The site on this DUF5067 domain-containing protein from Aggregatibacter posed a problem of mixed chemistry. Its helices, strands and loops placed hydrophobic side chains among acids and amides, so an antibody had to cover the greasy groups without stripping the polar ones of hydrogen-bond partners. All structures and outcomes described here were computed predictions, untested by experiment.

Target sequence: MKYFNLFTSLVLSSFLALSSVNAAEPKAKTTQPVQQSTKTKNTQEAALSQFKKSVDIHFEERDIVVDEDNQAYVLVKYSVENKSNKSIKSLYWIAAYLYDQQMIYSQDVPLNFAQPMAPKAKITVNLRIPFNQIPEQYRTLFTHLQEPIQVYSVARNVTFADGQQINVAN

Starting antibody variable domains: VH: EVQLVESGGGLVQPGGSLRLSCAASGFTIGGGAIHWVRQAPGKGLEWVASIYTFLSETSYADSVKGRFTISADTSKNTAYLQMNSLRAEDTAVYYCARLGGYSLRRNSDPTSYWGQGTLVTVSS VL: DIQMTQSPSSLSASVGDRVTITCRASQSIGSLLAWYQQKPGKAPKLLIYSASKLASGVPSRFSGSRSGTDFTLTISSLQPEDFATYYCQQYFSYPFTFGQGTKVEIK

Here is the predicted structure of the unmutated complex.
């Protein structure tokens, strides 16, 4: 469920963020002003740049782990670093998984820290993917740890303890 | 050191039943998919069924759905193929195997392991 | 279901010849394709996994390649022990499927 909604939203958001800037076809009746497109592109680039100055989200590895009920799931490990001088209250990104140039899975990652993440702190975030949330056609692929599934972190939001936010792609 | 050993083949009449066993050693059978692959005399390879115990997943070829059941007992490190309502076209050598690029360790080169096969003959 | 169309069904070649066998998937399977060798009376043996990677212990005269959904097994210099039947197999999605096989006969 969350995967399905996120996958649909992620595909549209990712393409809109990139293709509305780079692949904007002028349907040009009357002027879709270039200035409007340029402003939108510059605002998104600025927000992304500010996000990247504040937060580093780095994919480390994926693994298959067996739980206490002898059920396997995909474990994806990230390192997350607060590069800013402020404490982070919450962080939101989209984990996008690609294989053979196709998006095969995506996952919302909304993190709310019980204790705000201190300035300059670095933590490990473990994301669990139950196999039943993976589209059936790609489940076998996820069992092959040596296959090059590409993992991307699509920045969405960071909220600092002082209430300030950086919103990307909105 | 890694082995798969099939047993339980034999002669059976049409409509009969037979249970094949695949005993594994050198690795934990539930930690990856185990497959049954069959080969009719003089014919090619046909995938029959698979089980990945720790994923709680089983899959079957259309030709055997509803008649064959794959299972595993991790305490005995053994997979099973229960074959019911057998037909003449089920006559084949049945192999237990790991298929494709499966690695026992993340950094090891993949290899596959096949048993020597067990013959099932379905004949009146 | 993904069909694997393998060709040729048989071929004859001399020791030292370069041999190629092709396999086409009916839809995208990425690189999740294996090549097996089977000699009479024996279980199949893995040669190539992930379309192009050599399995442990397999001689370097064997190689595999992918172009889209077309896959090729190449034996660069055929040896007498390479007389066998060769199968491609997709392991991308169930049901797993094999090609029909290619019998390589040594003249």
């Amino acid at each position: 469920m969350k995967y399905f909604n996120l996958f649909t939203s992620l595909v549209l958001s990712s393409f809109l963020a990139l293709s509305s800037v780079n692949a904007a076809e002028p349907k040009a009746k009357t002027t879709q002003p270039v200035q409007q497109s340029t402003k939108t592109k510059n605002t998104q680039e600025a927000a992304l740049s500010q996000f990247k100055k504040s937060v580093d989200i780095h994919f480390e590895e994926r693994d298959i782990v067996v739980d206490e009920d002898n059920q396997a799931y995909v474990l994806v490990k990230y390192s997350v670093e607060n590069k800013s001088n402020k404490s982070i209250k919450s962080l939101y990104w989209i984990a996008a998984y690609l294989y053979d140039q196709q998006m095969i899975y995506s996952q919302d990652v909304p993190l709310n820290f019980a204790q705000p993440m201190a300035p300059k702190a670095k933590i490990t975030v473990n994301l669990r993917i139950p196999f039943n949330q993976i589209p059936e056609q790609y489940r076998t692929l996820f069992t092959h740890l040596q296959e090059p599934i590409q993992v991307y972190s699509v920045a969405r939001n960071v909220t600092f303890a002082d209430g300030q936010q950086i919103n990307v792609a909105n | 050191e890694v082995q798969l050993v099939e047993s339980g083949g034999g002669l059976v009449q049409p409509g009969g039943s037979l249970r094949l066993s695949c005993a594994a050693s050198g690795f934990t059978i539930g930690g990856g998919a185990i497959h049954w692959v069959r080969q009719a005399p003089g014919k090619g390879l046909e995938w029959v069924a698979s089980i990945y115990t720790f994923l709680s997943e089983t899959s079957y070829a259309d030709s055997v759905k509803g008649r064959f059941t794959i299972s595993a007992d991790t305490s005995k490190n053994t997979a099973y193929l229960q074959m019911n309502s057998l037909r003449a076209e089920d006559t084949a050598v049945y192999y237990c195997a790991r298929l494709g690029g499966y690695s026992l360790r993340r950094n090891s080169d993949p290899t596959s392991y096949w048993g020597q096969g067990t013959l099932v003959t379905v004949s009146s | 279901d993904i069909q694997m169309t393998q060709s040729p069904s048989s071929l004859s070649a001399s020791v030292g010849d370069r041999v190629t066998i092709t396999c086409r998937a009916s839809q995208s399977i990425g690189s999740l394709l294996a090549w097996y060798q089977q000699k009479p009376g024996k279980a199949p043996k893995l040669l190539i996994y992930s379309a192009s990677k050599l399995a442990s212990g397999v001689p370097s005269r064997f190689s595999g390649s992918r172009s889209g959904t077309d896959f090729t097994l190449t034996i660069s210099s055929l040896q007498p022990e390479d007389f066998a039947t060769y199968y491609c197999q997709q392991y991308f999605s169930y049901p797993f499927t094999f090609g029909q096989g290619t019998k390589v006969e040594i003249k």

Numbering runs sequentially along each chain. Antibody residues are marked heavy-chain or light-chain, and their contact partners all belong to the target.

## Design 1

Heavy-chain Leu55 to Val shortened a side chain resting on target Ala72 and Phe131. Heavy-chain Ser103 to His, light-chain Gly30 to Val and light-chain Tyr94 to His altered glancing contacts with Gln146, the Tyr99–Asp100 pair and Thr140, respectively. The design ranked far below the starting antibody, which remained the current lead. No reliable binding geometry emerged; valine may have lacked the necessary reach.

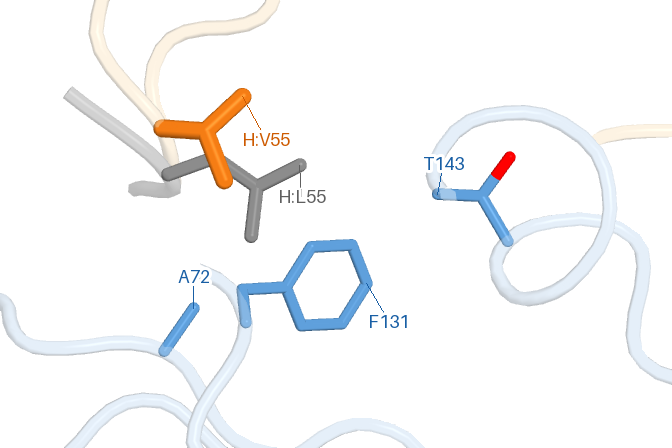
Heavy-chain Leu55 to Val near target Ala72, Phe131 and Thr143, with the old side chain gray, the new orange and the target blue. Throughout, dashed lines are the polar contacts of just the one model drawn; the description keeps to bonds found in a majority of the models.

## Design 2

Heavy-chain Arg106 to Lys, Ser108 to Tyr and Pro110 to Asn changed three neighbors of target Gln146, the arginine also forming a salt bridge with Glu61. Light-chain Phe92 to Ile removed a ring from beside Tyr138. Together they were predicted to destabilize the complex severely. The antibody could not be placed confidently, so crowding by the new tyrosine was only one possible cause.

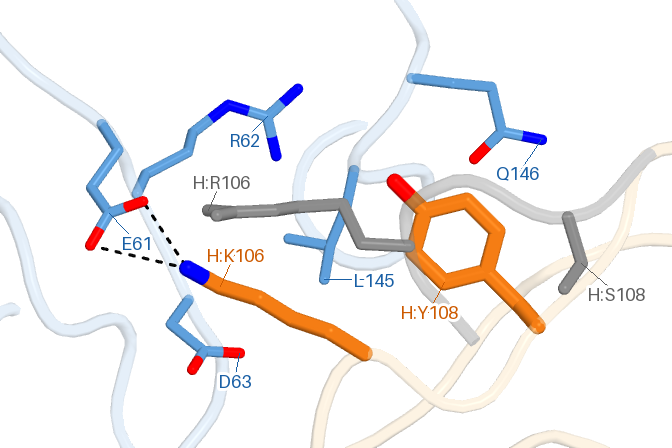
Heavy-chain Arg106 to Lys and Ser108 to Tyr near target Glu61 and Gln146.

## Design 3

Heavy-chain Gly101 to Pro and Ser108 to Lys replaced a glycine grazing target His144 and a serine whose backbone hydrogen-bonded to Gln146. The pair ranked much lower and left the binding mode uncertain. Proline restricts the backbone and lysine needs room, so either could have distorted the loop.

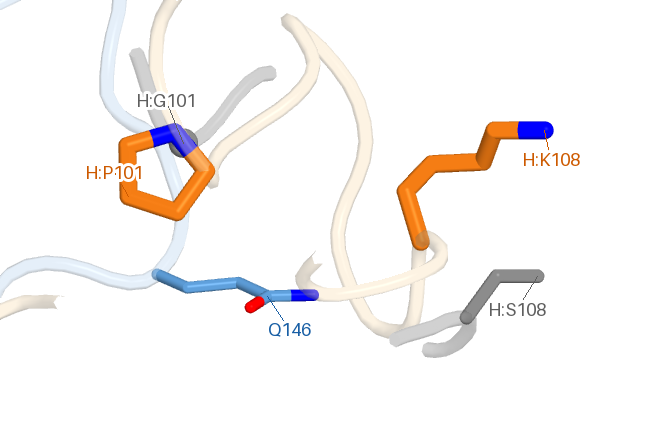
Heavy-chain Gly101 to Pro and Ser108 to Lys near target Gln146.

## Design 4

Heavy-chain Phe54 to Ser removed a ring lying against target Val66 and Asn70, and heavy-chain Arg106 to Tyr removed the charge facing Glu61. Light-chain Tyr91 to Leu and Phe96 to Tyr altered packing against His144 and Thr140. Strong destabilization was predicted, with no dependable structure. Serine plausibly offered too little hydrophobic surface, although its effect was not isolated.

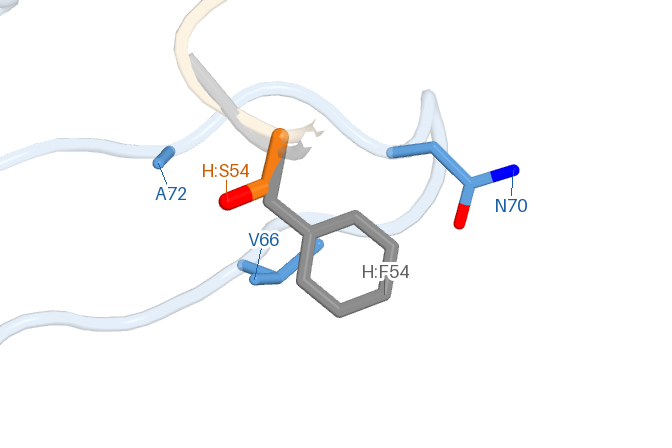
Heavy-chain Phe54 to Ser near target Val66, Asn70 and Ala72.

## Design 5

Heavy-chain Ser56 to Leu and Arg106 to Asp replaced polar partners of target Gln71 and Glu61. Light-chain Ser28 to Thr and Gly30 to Pro changed residues skimming Asp100. This design ranked far lower, and its contacts could not be assigned. Aspartate may have been repelled by Glu61.

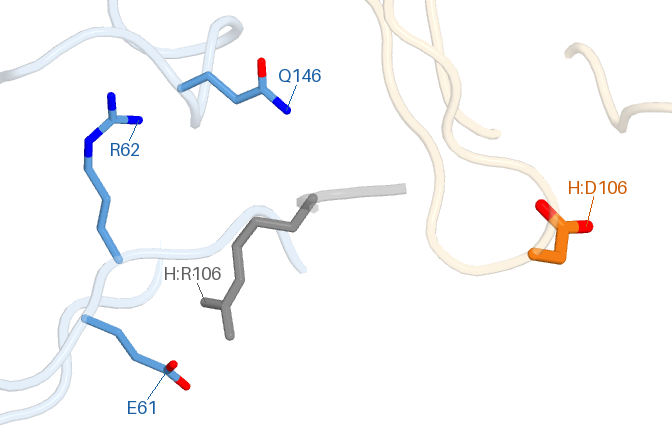
Heavy-chain Arg106 to Asp, overlaid on the earlier pose, near target Glu61, Arg62 and Gln146.

## Design 6

Heavy-chain Leu55 to Val, beside target Ala72 and Phe131, and light-chain Tyr94 to His, near Thr140, were combined with heavy-chain Ser108 to Thr and Pro110 to Gln, both at Gln146. The mutations were predicted to destabilize the complex greatly. No trustworthy arrangement resulted, and the two mutations shared with Design 1 became suspects without being proven responsible.

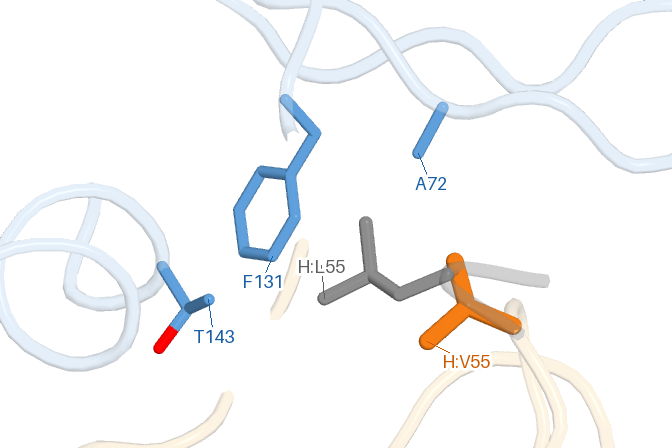
Heavy-chain Leu55 to Val beside target Ala72, Phe131 and Thr143.

## Design 7

Light-chain Leu32 to Phe enlarged a residue nestled against target Leu141, His144 and Glu147, while heavy-chain Arg105 to Tyr changed one with no lasting contact. The ranking fell steeply. The model settled on no clear orientation, perhaps because a rigid ring could not occupy leucine's space.

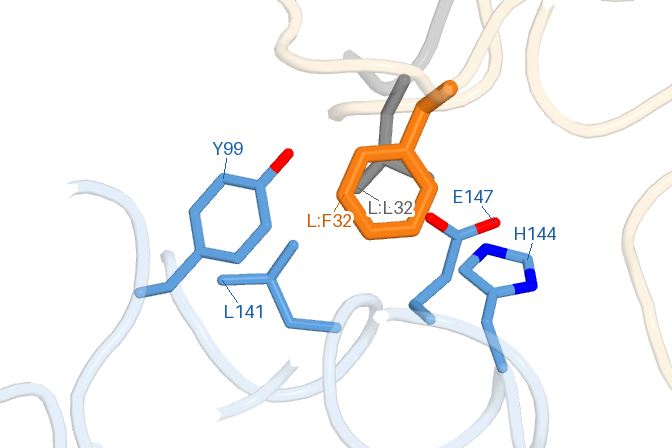
Light-chain Leu32 to Phe near target Leu141, His144 and Glu147.

## Design 8

Heavy-chain Phe54 to Leu changed the residue meeting target Val66, Asn70 and the Ala72 backbone. Heavy-chain Ser56 to Asn and light-chain Ser50 to Arg replaced hydrogen-bond partners of Gln71 and Glu147, and light-chain Ile29 to Leu lay outside the contacts. The design ranked higher, and all four mutations passed into the current lead.

Light-chain Arg50 formed a salt bridge with Glu147, lay against Gln146 and hydrogen-bonded to its backbone. Light-chain Phe92 gained packing with Tyr99, which light-chain Leu29 just reached. Heavy-chain Leu54 made only faint contacts, and heavy-chain Asn56 none that persisted. The new charge pair probably helped outweigh these losses, though it was not tested alone.

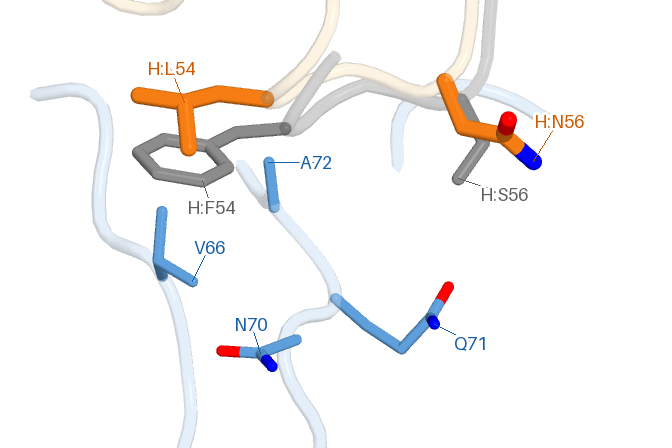
Heavy-chain Phe54 to Leu and Ser56 to Asn near target Val66, Asn70, Gln71 and Ala72.

## Design 9

Heavy-chain Gly31 to Arg and Leu99 to Phe changed residues without steady contacts. Heavy-chain Ser108 to Ala trimmed a partner of target Gln146, and light-chain Tyr91 to Gly deleted the ring against His144. The set was predicted to stabilize the complex and became the current lead.

The substituted residues touched the target lightly at most, but heavy-chain Leu54 now settled against Asn70 and Ala72, and heavy-chain Leu104 against Ile64. The benefit may therefore have come indirectly, through repositioned loops.

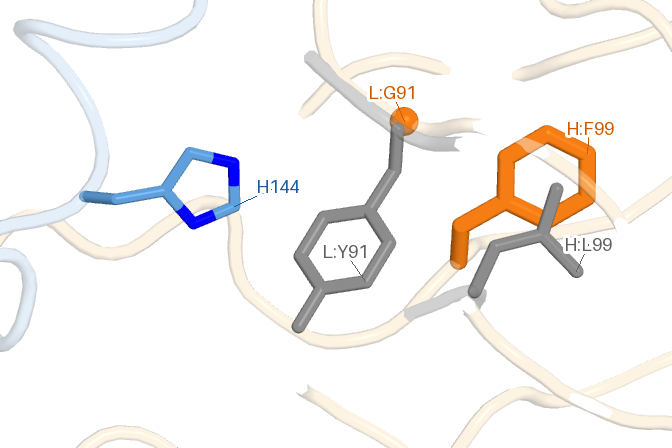
Light-chain Tyr91 to Gly and heavy-chain Leu99 to Phe with target His144.

## Design 10

Heavy-chain Leu104 to Phe enlarged the partner of target Ile64. Light-chain Ser31 to Lys replaced a residue hydrogen-bonded to Tyr99 and Glu147, while light-chain Gly30 to Arg and Tyr94 to Ser altered marginal contacts with Tyr99, Asp100 and Thr140. The result ranked far below the current lead. Its geometry was uncertain, but three larger side chains could have overfilled the interface.

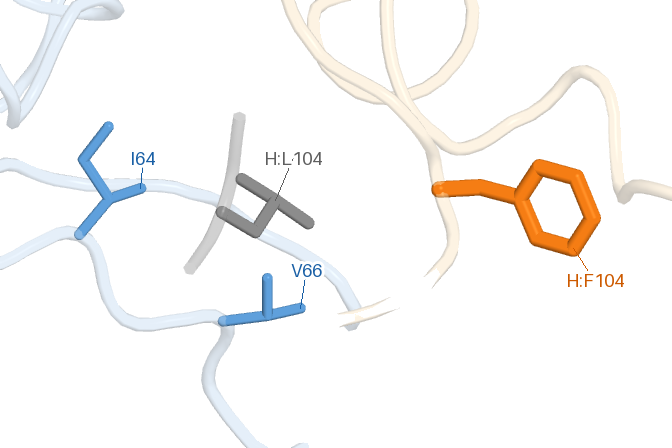
Heavy-chain Leu104 to Phe, overlaid on the earlier pose, near target Ile64 and Val66.

## Design 11

Heavy-chain Tyr102 to Phe removed the hydroxyl from a ring against target Thr140, and light-chain Ser31 to Asn changed the partner of Tyr99 and Glu147. A large destabilization was predicted.

The phenylalanine engaged His144 instead, and the asparagine kept the backbone bond to Tyr99 but lost the bond to Glu147. Heavy-chain Leu54 left Asn70 and Ala72, and heavy-chain Gly101 lost a hydrogen bond to His144. Two conservative mutations had apparently shifted contacts well beyond their own positions.

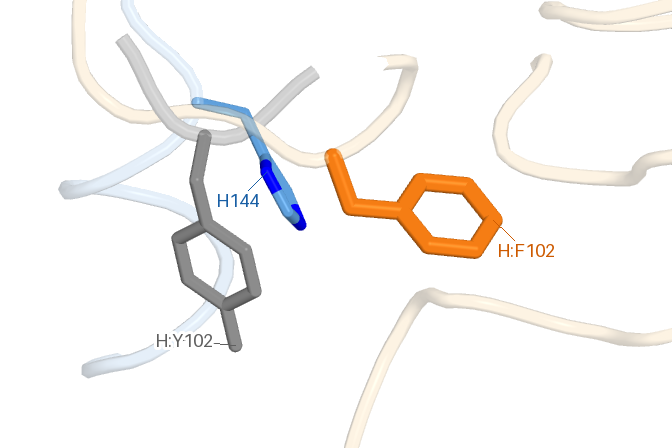
Heavy-chain Tyr102 to Phe near target His144, with the old antibody overlaid on the new pose.

## Design 12

Heavy-chain Tyr52 to Asp replaced a ring that no longer contacted the target steadily. Light-chain Gly91 to Tyr restored the original residue where glycine brushed Thr140 and His144. This design ranked higher and took over as the current lead.

The tyrosine again lay against His144, while the aspartate found no partner. Heavy-chain Arg31 packed against Val66, and heavy-chain Leu54 exchanged Val66 and Asn70 for Ile64 and Thr143. Better packing likely outweighed a hydrogen bond lost between light-chain Arg50 and Gln146, and either mutation could have contributed.

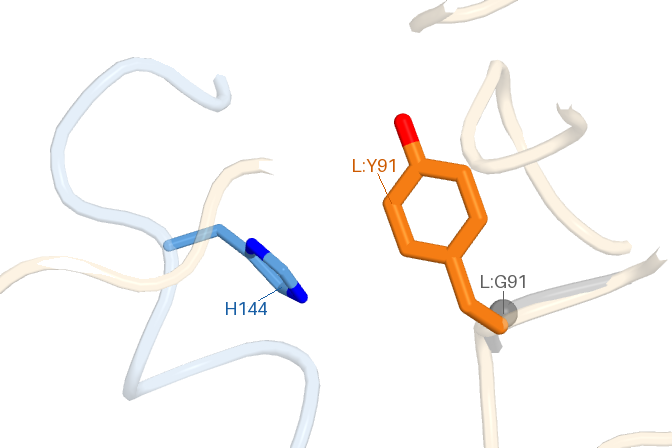
Light-chain Gly91 to Tyr beside target His144.

## Design 13

Heavy-chain Leu54 to Tyr altered the contact with target Ile64, Ala72 and Thr143. Light-chain Arg50 to Ser withdrew the charge at Glu147, light-chain Ser93 to Leu changed a neighbor of Gln137, and light-chain Gly30 to Ser bordered Tyr99 and Asp100. The combination ranked much lower, with no credible placement. Both added bulk and the missing salt bridge were plausible causes.

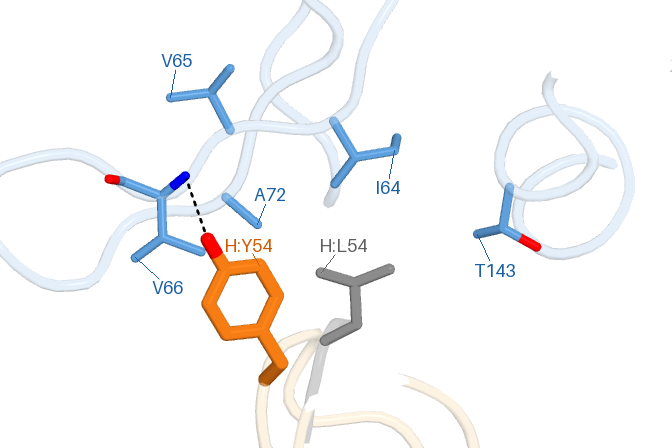
Heavy-chain Leu54 to Tyr near target Ile64, Ala72 and Thr143.

## Design 14

Heavy-chain Arg106 to Tyr replaced the residue bonded to target Glu61, Arg62 and Gln146, and heavy-chain Asn107 to Ser changed one grazing Gln146. The ranking was essentially unchanged, and the current lead was kept.

The tyrosine made no lasting contact, but the serine nestled against Leu145 and Gln146 and hydrogen-bonded to their backbones. These bonds may have compensated for the lost salt bridge.

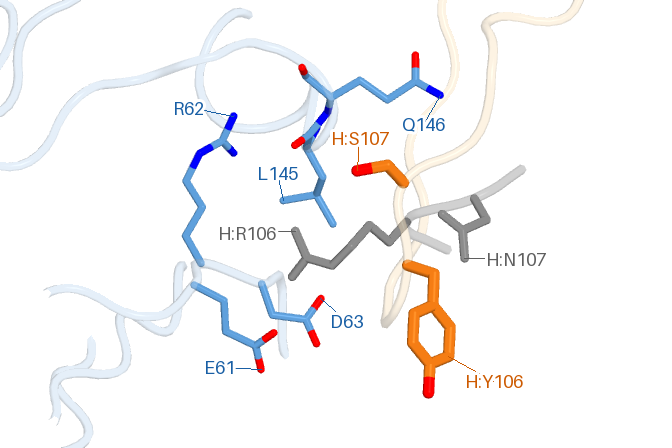
Heavy-chain Arg106 to Tyr and Asn107 to Ser near target Glu61, Leu145 and Gln146.

## Design 15

Heavy-chain Leu54 to Asp, Tyr102 to Lys and Leu104 to Val changed residues that together covered target Ile64, Ala72 and Thr143. Light-chain Leu32 to Phe recurred beside Leu141, His144 and Glu147. The complex was predicted to be far less stable, and its structure was unresolved. Burying charges against a largely nonpolar patch was probably costly, and the phenylalanine may again have fitted poorly.

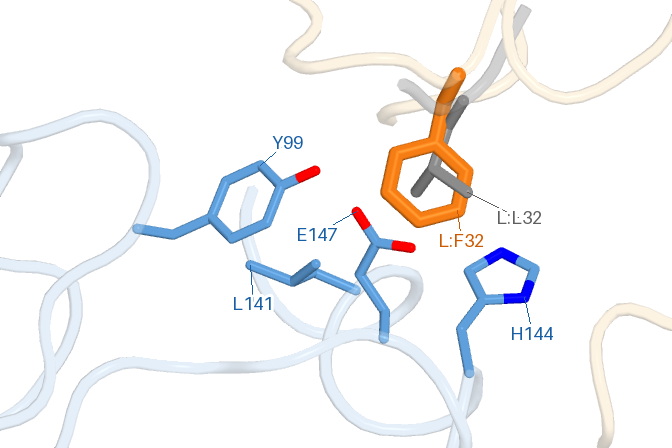
Light-chain Leu32 to Phe beside target Tyr99, Leu141, His144 and Glu147.

## Design 16

Heavy-chain Leu55 to Ala cut back a contact with target Phe131, Arg139 and Thr143, and light-chain Arg50 to Ser shortened the partner of Gln146 and Glu147. Heavy-chain Asn107 to Asp and Asp109 to Pro changed residues with little or no contact. The design ranked far lower.

Alanine retained only Phe131, serine kept just a hydrogen bond to Glu147, and the other two made no steady contact. Heavy-chain Leu54 lost Ile64 and Thr143, while heavy-chain Glu57 approached target Glu136. Thinner packing and poorer charge pairing likely acted together.

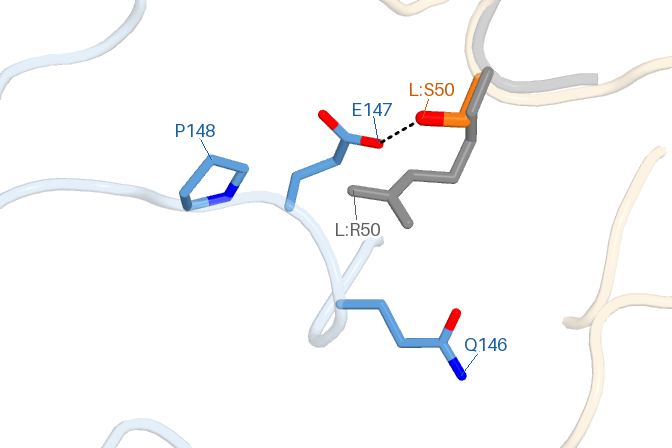
Light-chain Arg50 to Ser near target Gln146, Glu147 and Pro148.

## What the site asked of a binder

Design 12 was the best overall, ranking far above the start with a confidently modelled interface. It carried heavy-chain Arg31, Asp52, Leu54, Asn56, Phe99 and Ala108, and light-chain Leu29 and Arg50.

Final sequence: VH: EVQLVESGGGLVQPGGSLRLSCAASGFTIGRGAIHWVRQAPGKGLEWVASIDTLLNETSYADSVKGRFTISADTSKNTAYLQMNSLRAEDTAVYYCARFGGYSLRRNADPTSYWGQGTLVTVSS VL: DIQMTQSPSSLSASVGDRVTITCRASQSLGSLLAWYQQKPGKAPKLLIYRASKLASGVPSRFSGSRSGTDFTLTISSLQPEDFATYYCQQYFSYPFTFGQGTKVEIK

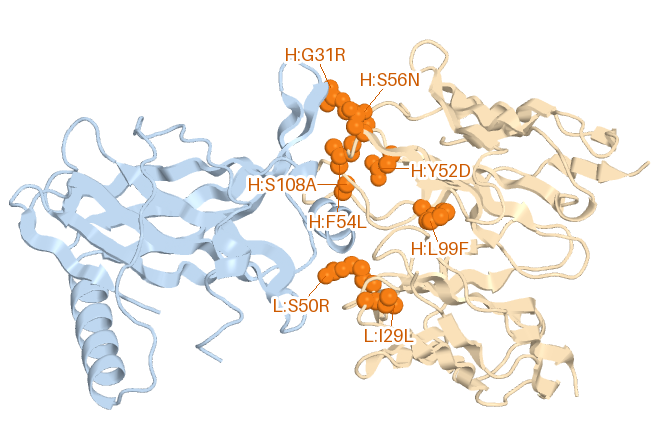
The final complex, with the target pale blue, the antibody pale orange and side chains differing from the start as orange spheres.

The predictions favored leucine-sized hydrophobic groups at heavy-chain positions 54, 55 and 104, covering target Ile64, Ala72, Phe131 and Thr143, and at light-chain position 32, against Leu141 and His144. Aromatic rings at light-chain positions 91, 92 and 96 covered His144, Tyr138 and Thr140, although one improved design lacked the first.

The target's acids were met by complementary groups: light-chain Arg50 and Ser31 at Glu147, light-chain Arg66 at Asp100, and heavy-chain Arg106 at Glu61. That last arginine appeared replaceable when a neighboring serine bonded to the target backbone.

The predictions disfavored designs that shortened heavy-chain Leu55, put polar groups at heavy-chain position 54, enlarged light-chain positions 30 to 32 or heavy-chain position 108, or gave up light-chain Arg50. Because mutations always came in groups, each of these preferences remained an inference.